# Side-chain replacements in a nanobody against a Pseudomonadota RNA helicase

The starting design was a nanobody (VHH) of 118 residues, set against helices, strands and loops of an RNA helicase from Pseudomonadota. The target sequence may represent a single domain of that protein.

Target: MNELDTVVDWMLIRLNQDTCLYQDDVIDYLIKANLEHLTAENAEGNQVLRDKVLAVFKQKTLDDVVWVQRGLYWRFRVLEDEPSRMARW

Starting binder: EVQLVESGGGLVQPGGSLTLSCAASGSGITFVNMAWYRQAPGKKRELVAGILLGGYAYYMDSVKGRFTISRDNAKNSVYLQMNSLRAEDTAVYYCAAIAASNPTKAYWGQGTLVTVSS

This is the structural model for those sequences.
Amino acid sequence: MNELDTVVDWMLIRLNQDTCLYQDDVIDYLIKANLEHLTAENAEGNQVLRDKVLAVFKQKTLDDVVWVQRGLYWRFRVLEDEPSRMARW
Amino acid sequence: EVQLVESGGGLVQPGGSLTLSCAASGSGITFVNMAWYRQAPGKKRELVAGILLGGYAYYMDSVKGRFTISRDNAKNSVYLQMNSLRAEDTAVYYCAAIAASNPTKAYWGQGTLVTVSS
Repeated sequence: MNELDTVVDWMLIRLNQDTCLYQDDVIDYLIKANLEHLTAENAEGNQVLRDKVLAVFKQKTLDDVVWVQRGLYWRFRVLEDEPSRMARW
Repeated sequence: EVQLVESGGGLVQPGGSLTLSCAASGSGITFVNMAWYRQAPGKKRELVAGILLGGYAYYMDSVKGRFTISRDNAKNSVYLQMNSLRAEDTAVYYCAAIAASNPTKAYWGQGTLVTVSS
């Protein structure tokens, strides 16, 4: 099993348990698991997940999980969501 | 009102198999995630396996390769096939589901007891 699959399964376990998953919590997990190479720095100097982690997460979750931009977290899709993985709230 | 009803628990010998089932009552409800949790005496409830509406299944490490979760979206049902059972799998198993209408709230079943013992 590759490290990306392990990280994404961890993200899903955490999302299920808490019903929301903050990007900062994933970053903390990666650092503590010696997987910091799966993070990057954005233009503002903040640590974020690398695109390859996000791509695998998208591939496995399809439209069942959405990113809430104002809160910097993922949650499960609601019926009222637009057909997009992006949500304001 | 949503109710989750588990079935299939019982007494089984180590190395045996058991299939748990959970059916959601109430029509017209879409569950974005369905899952099985378990709680052994004196321990915290723990997630065993989950499955997304789109079909992706995920498992806690100790059950990978032995347990398989599946769902039937037409029946709003979720199943847990448990193989190669061990004494440490003894617990009350709970069905849980997260509805797309309110994904911050989980619905829970009453639980079904699985005992793995000689």

All structures and binding effects described here were predicted by computation, not found by experiment. Numbering is sequential along each chain and follows no antibody scheme.

The binder's CDR2 lay across the target's helices: L52 packed against target L12, T61 and D64, Y56 hydrogen-bonded to target D9 and K60, and Y58 covered target L12, I13 and N16. From the framework, Y37 and L47 also met target N16, and K64 formed a salt bridge with target D9. Binder V32, N33 and I98 gathered around target F76, while A100 and P103 of CDR3 reached the target loop bearing V78 and L79.

Each round made one replacement in the template, meaning the best design up to that point, and was judged against it.

## Round 1: P103W

With P103W in CDR3, predicted affinity rose. The proline had rested only on target V78, whereas the tryptophan spread over target T19, C20, R75 and F76 as well. The broad ring may have helped, as may the release of proline's constraint on the backbone. The variant became the template.

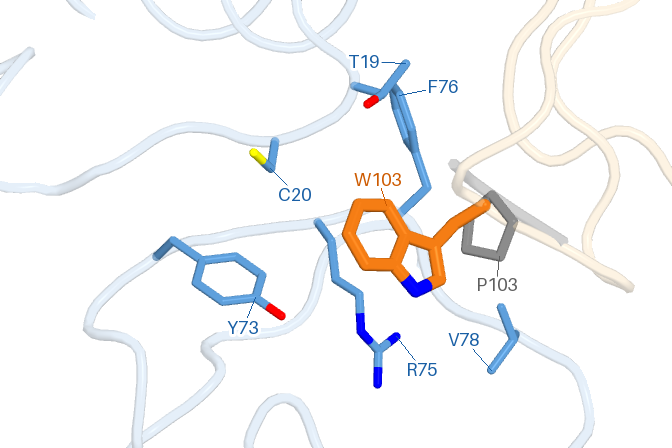
P103W, with the old side chain in gray, the new one in orange, and target T19, C20, Y73, R75, F76 and V78 in blue. In every panel, a dashed line is a polar contact in that particular model; only those that persist from model to model count as bonds in the text.

## Round 2: A35D

A35D, in CDR1, made predicted binding far weaker. The alanine had only grazed target N16, and the aspartate hydrogen-bonded to it. Stripping water from a carboxylate in a sheltered position probably cost much more than that bond returned. The template kept its alanine.

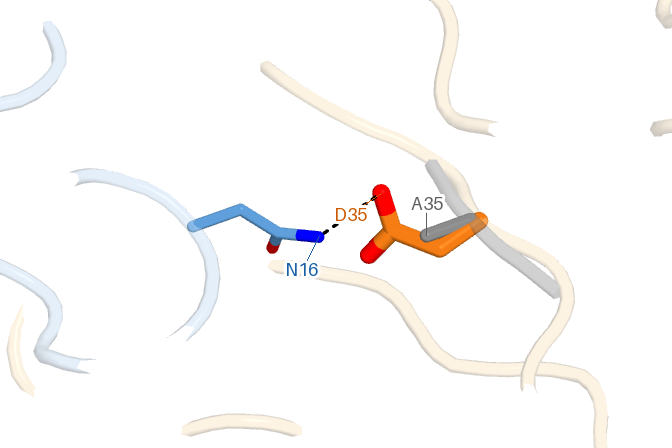
A35D beside target N16.

## Round 3: L53R

The CDR2 replacement L53R left predicted affinity about where it was and was not adopted. Leucine had brushed target D64, and arginine formed a backbone hydrogen bond to it. Such a bond does not require any particular side chain, and the new positive charge found no salt bridge.

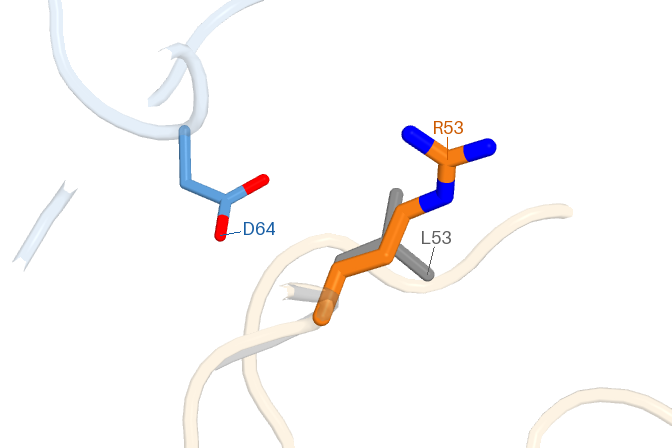
L53R near target D64.

## Round 4: Y56N

Y56N ranked worse and was set aside. This CDR2 tyrosine had hydrogen-bonded to target D9 and K60 while lying against L12 and K60. Asparagine stayed against target K60 and bonded to its backbone, but lost D9 and L12. A new backbone bond from binder A57 to target K60 apparently did not make up for the shorter reach.

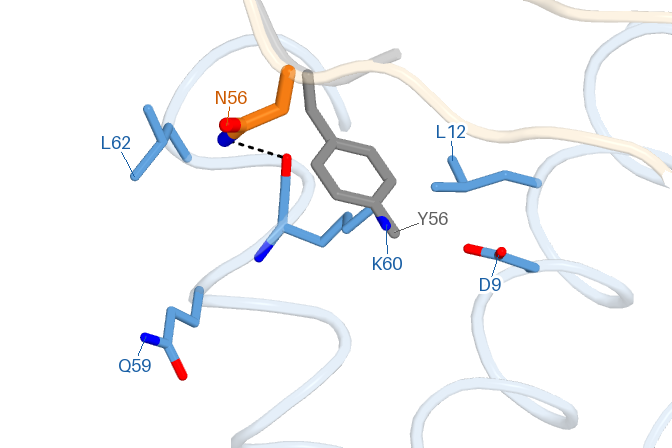
Y56N with target D9, L12, Q59, K60 and L62.

## Round 5: Y58F

After Y58F in CDR2, the design ranked about the same. Phenylalanine preserved the packing against target L12, I13 and N16 but gave up the hydrogen bond to N16, which gained bonds from binder N33 and Y37. The hydroxyl thus seemed dispensable while the ring remained. The template retained Y58.

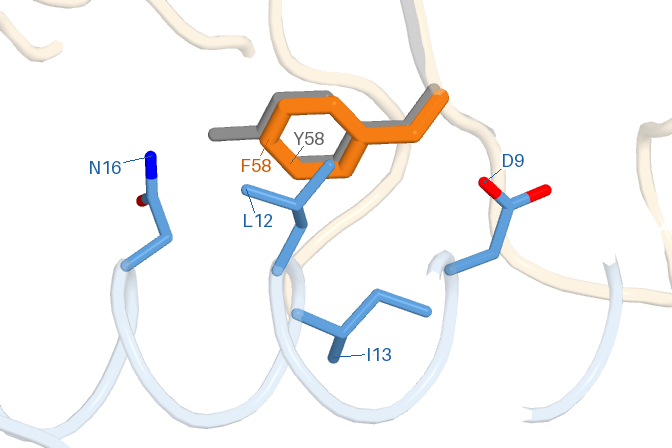
Y58F against target D9, L12, I13 and N16.

## Round 6: N102F

N102F, in CDR3, made little difference to predicted binding and was not kept. Asparagine had skimmed target V78, and phenylalanine touched target V78 and E80 just as lightly. Binder W103 lost its packing on target T19, C20 and R75 without evident penalty, which suggested that those contacts were not essential.

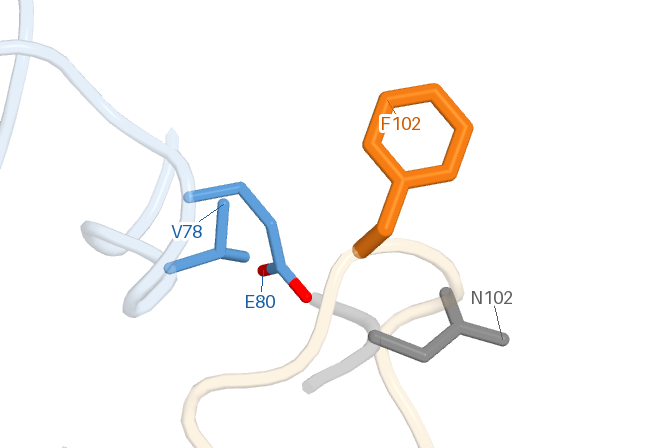
N102F near target V78 and E80.

## Round 7: Y56T

The Y56T variant was predicted to bind worse. Like asparagine, threonine held on to target K60 through packing and a bond to its backbone, but no longer met target D9 or L12. Binder N33 gained a bond to target N16. Both small polar residues seemed too short to do the work of the tyrosine, which stayed.

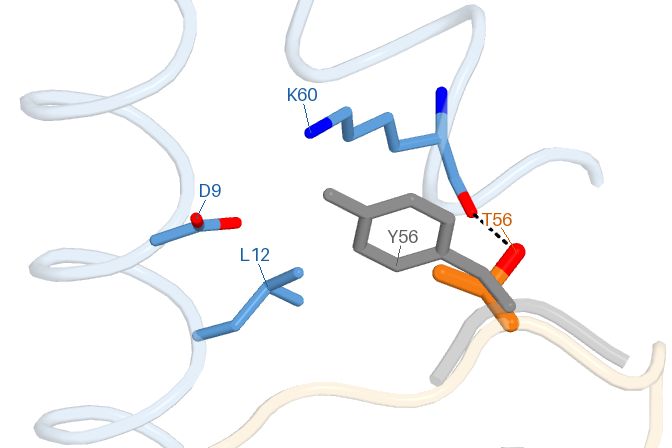
Y56T with target D9, L12 and K60.

## Round 8: A100M

A100M in CDR3 gave higher predicted affinity. The main-chain hydrogen bond with target L79 survived, and the packing extended from L79 alone to target R77 and V78. The long, flexible methionine probably covered loop surface that a methyl group could not reach. M100 joined W103 in the template.

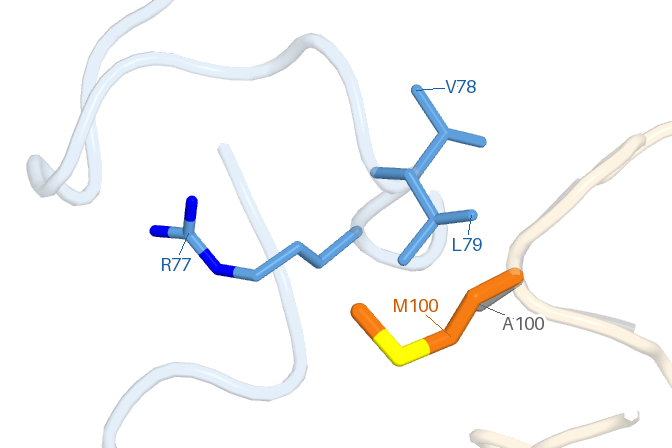
A100M along target R77, V78 and L79.

## Round 9: W103P

When W103P restored the original proline, predicted affinity fell. Contact with target T19, C20 and R75 disappeared, leaving only V78. The advantage of tryptophan over proline therefore held with binder M100 present, and the template was unchanged.

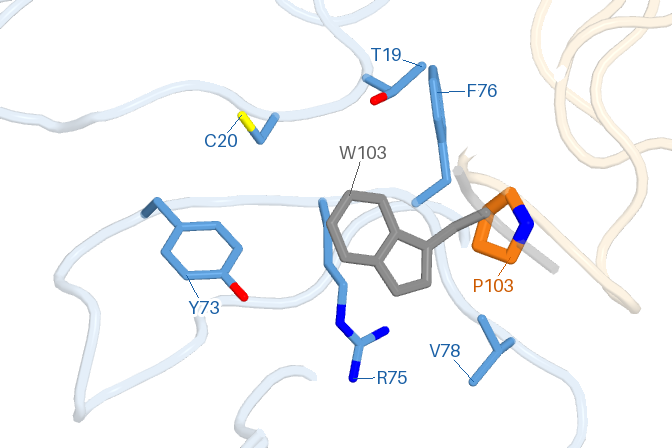
W103P among target T19, C20, Y73, R75, F76 and V78.

## Round 10: G54R

G54R, in CDR2, ranked about level with the template and was not carried forward. Arginine preserved glycine's backbone bond to target D64, lay along target L62, D63 and D64, and formed a salt bridge with D63. Lost hydration and side-chain freedom may have cancelled these gains, but the contacts alone did not explain the result.

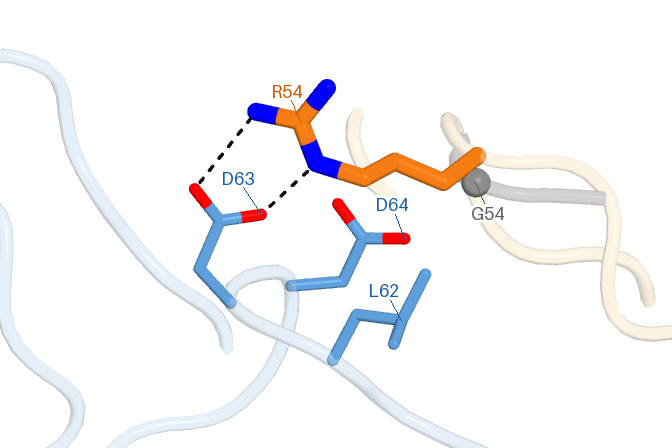
G54R beside target L62, D63 and D64.

## Round 11: W103Y

With W103Y, predicted affinity held roughly steady. Tyrosine merely brushed target V78 and lacked tryptophan's other contacts. However, binder T104 settled onto target T19, and the main-chain bond to target L79 passed from binder M100 to S101. Either this rearrangement compensated, or much of tryptophan's benefit had come from removing proline. W103 remained in the template.

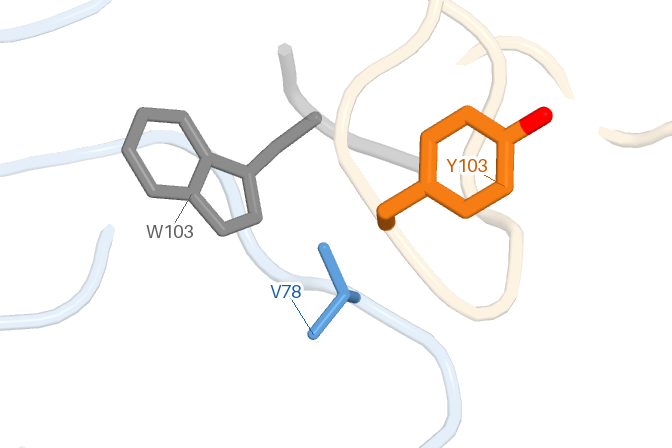
W103Y near target V78, with the old binder laid onto the new pose.

## Round 12: M100V

M100V weakened predicted binding, so methionine was retained. Valine kept the main-chain bond and packing with target L79 but lost R77 and V78, much as if alanine had returned. Hydrophobic character alone appeared insufficient here without the length to follow the target loop.

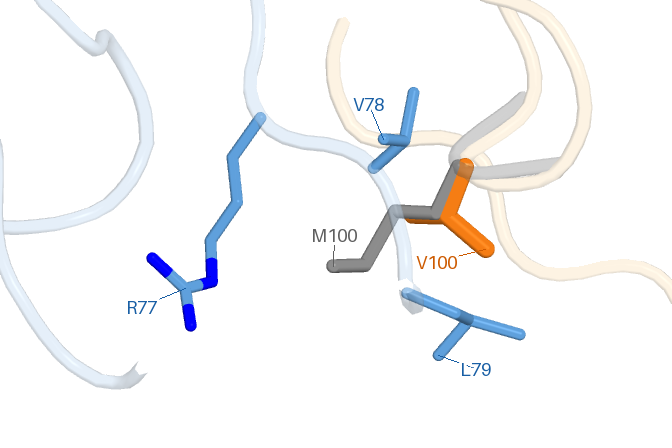
M100V along target R77, V78 and L79.

## Round 13: A106R

The CDR3 variant A106R was predicted to bind better. Alanine had made no lasting contact, while arginine hydrogen-bonded to the backbone of target N16 and Q17. Carbonyls near the end of a helix are often free to accept bonds, which plausibly suited a long, positively charged donor. The template now carried M100, W103 and R106.

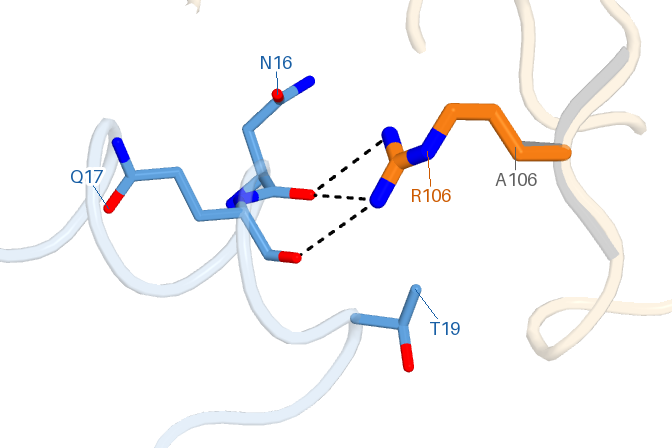
A106R with target N16, Q17 and T19.

## Round 14: Y58R

Y58R ranked far worse and was discarded. Arginine still touched target L12 and bonded to N16, but the packing on target I13 and N16 was gone, and binder M60 also left I13. New contacts from binder N33 to target N16 and binder W103 to target Y73 did not compensate. Since phenylalanine had been tolerated, the missing ring was the likely cause.

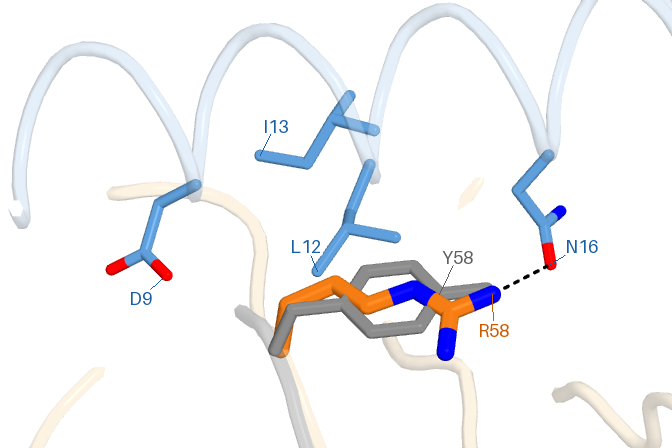
Y58R against target D9, L12, I13 and N16.

## Round 15: R106E

R106E lowered predicted affinity, and arginine stayed. Glutamate, unable to donate hydrogen bonds to the backbone of target N16 and Q17, had no stable contact, just as alanine had none. Binder W103 also lost target T19 and C20, and the bond to target L79 moved to binder S101. The missing donor was the simplest explanation.

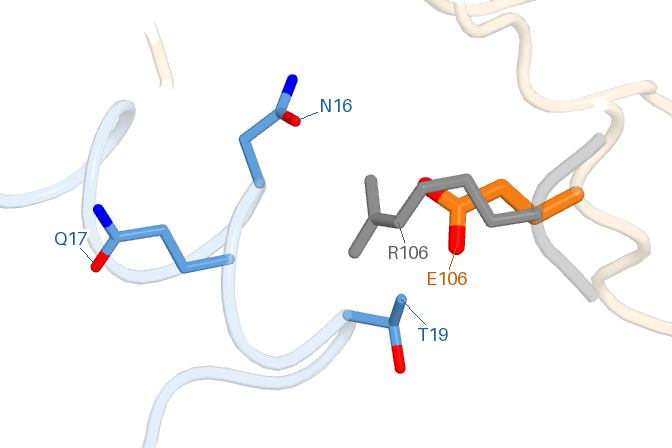
R106E with target N16, Q17 and T19.

## Round 16: V32W

Following V32W in CDR1, predicted affinity fell sharply. Valine had fitted against target D64 and F76, but tryptophan held no steady contact, presumably because it was too large for the space. Among other shifts, binder M60 lost target I13 and binder M100 lost target R77, though binder K64 regained its salt bridge with target D9. Valine was kept.

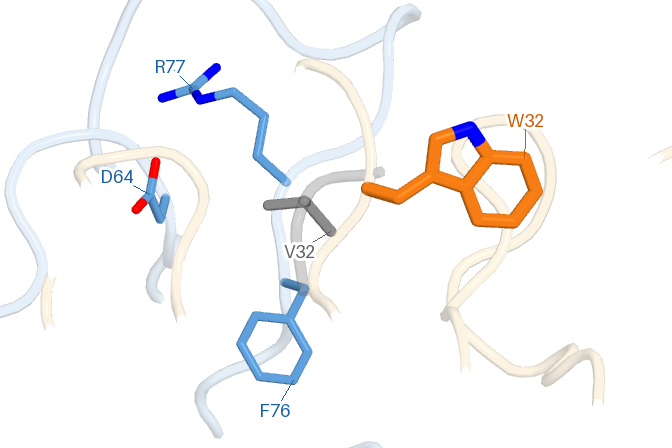
V32W near target D64, F76 and R77.

## Round 17: L52K

For L52K in CDR2, predicted binding was far weaker, and the replacement was dropped. Leucine had sat among target L12, T61, D64 and F76, linking the helical patch to the strand. The variant could not be placed reliably on the target, so its contacts were unknown. Burying a charge at this largely nonpolar junction was probably costly.

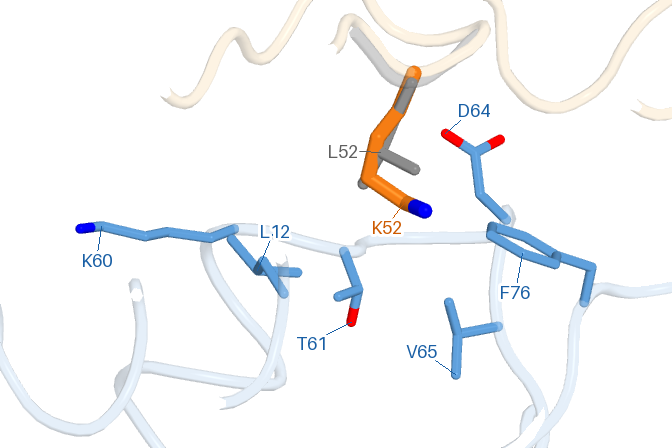
L52K among target L12, K60, T61, D64, V65 and F76.

## Round 18: Y58E

The Y58E design was predicted to bind far worse, and tyrosine stayed. No dependable binding arrangement emerged to compare with the ring's packing on target L12, I13 and N16. Both charges had now fared badly here, which pointed to a need for a flat, nonpolar surface.

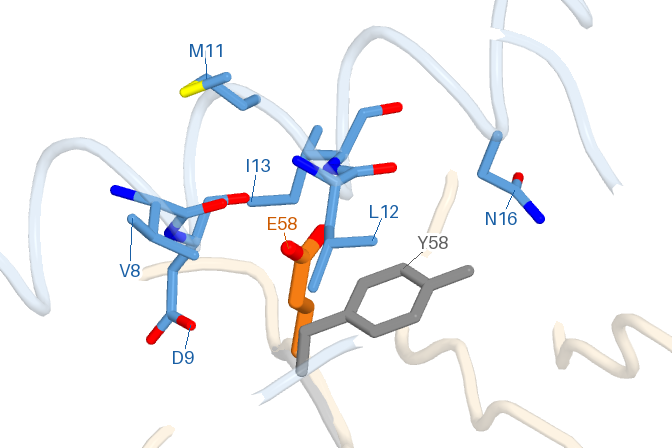
Y58E near target D9, L12, I13 and N16, with the variant laid onto the earlier design's pose.

## Round 19: N102W

N102W left the ranking essentially unchanged and was not adopted. Tryptophan leaned on target E80, where asparagine had lacked a lasting contact. Among other adjustments, binder S101 took over the bond to target L79 from M100, and binder T104 replaced W103 on target T19. As with phenylalanine, added bulk seemed to redistribute contacts without net benefit.

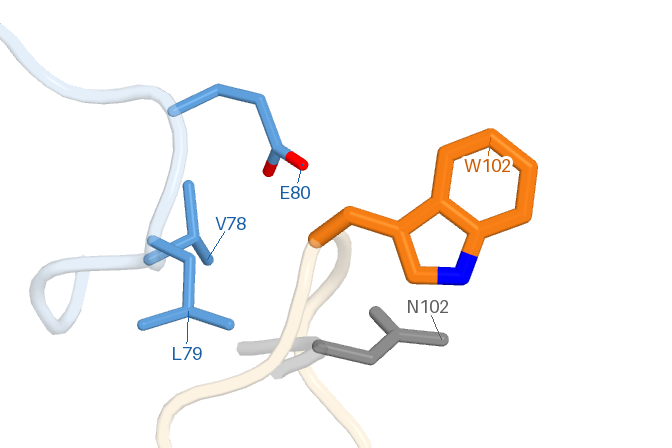
N102W near target V78, L79 and E80, with the old binder laid onto the new pose.

## The final design: A100M+W103 and R106 in place

The best design was A100M+P103W+A106R, with every replacement in CDR3. It ranked far better than the starting design, and its interface was predicted with confidence.

Final binder: EVQLVESGGGLVQPGGSLTLSCAASGSGITFVNMAWYRQAPGKKRELVAGILLGGYAYYMDSVKGRFTISRDNAKNSVYLQMNSLRAEDTAVYYCAAIAMSNWTKRYWGQGTLVTVSS

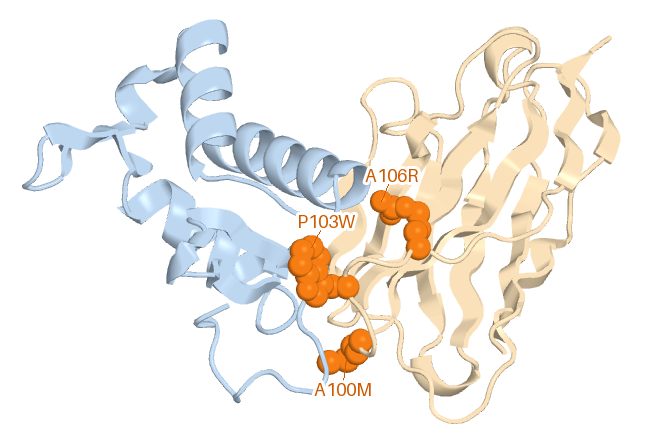
The whole final complex, with the target in pale blue, the binder in pale orange, and the side chains that differ from the start as orange spheres.

## What this target wants from a binder

The predictions favored keeping the binder's original core: compact V32 against target D64 and F76, nonpolar L52 between target L12 and F76, Y56 spanning target D9, L12 and K60, and tyrosine or phenylalanine at 58 over target L12, I13 and N16.

In CDR3, they favored a long, flexible, nonpolar side chain at 100 along target R77 to L79, tryptophan or tyrosine over proline at 103, and arginine at 106 to bond with the backbone of target N16 and Q17. The larger residues tried at binder positions 53, 54 and 102 brought no clear gain.

The predictions weighed most heavily against aspartate at binder position 35, lysine at 52, either charge at 58 and tryptophan at 32. Shorter side chains at 56 or 100 and glutamate at 106 were also disfavored.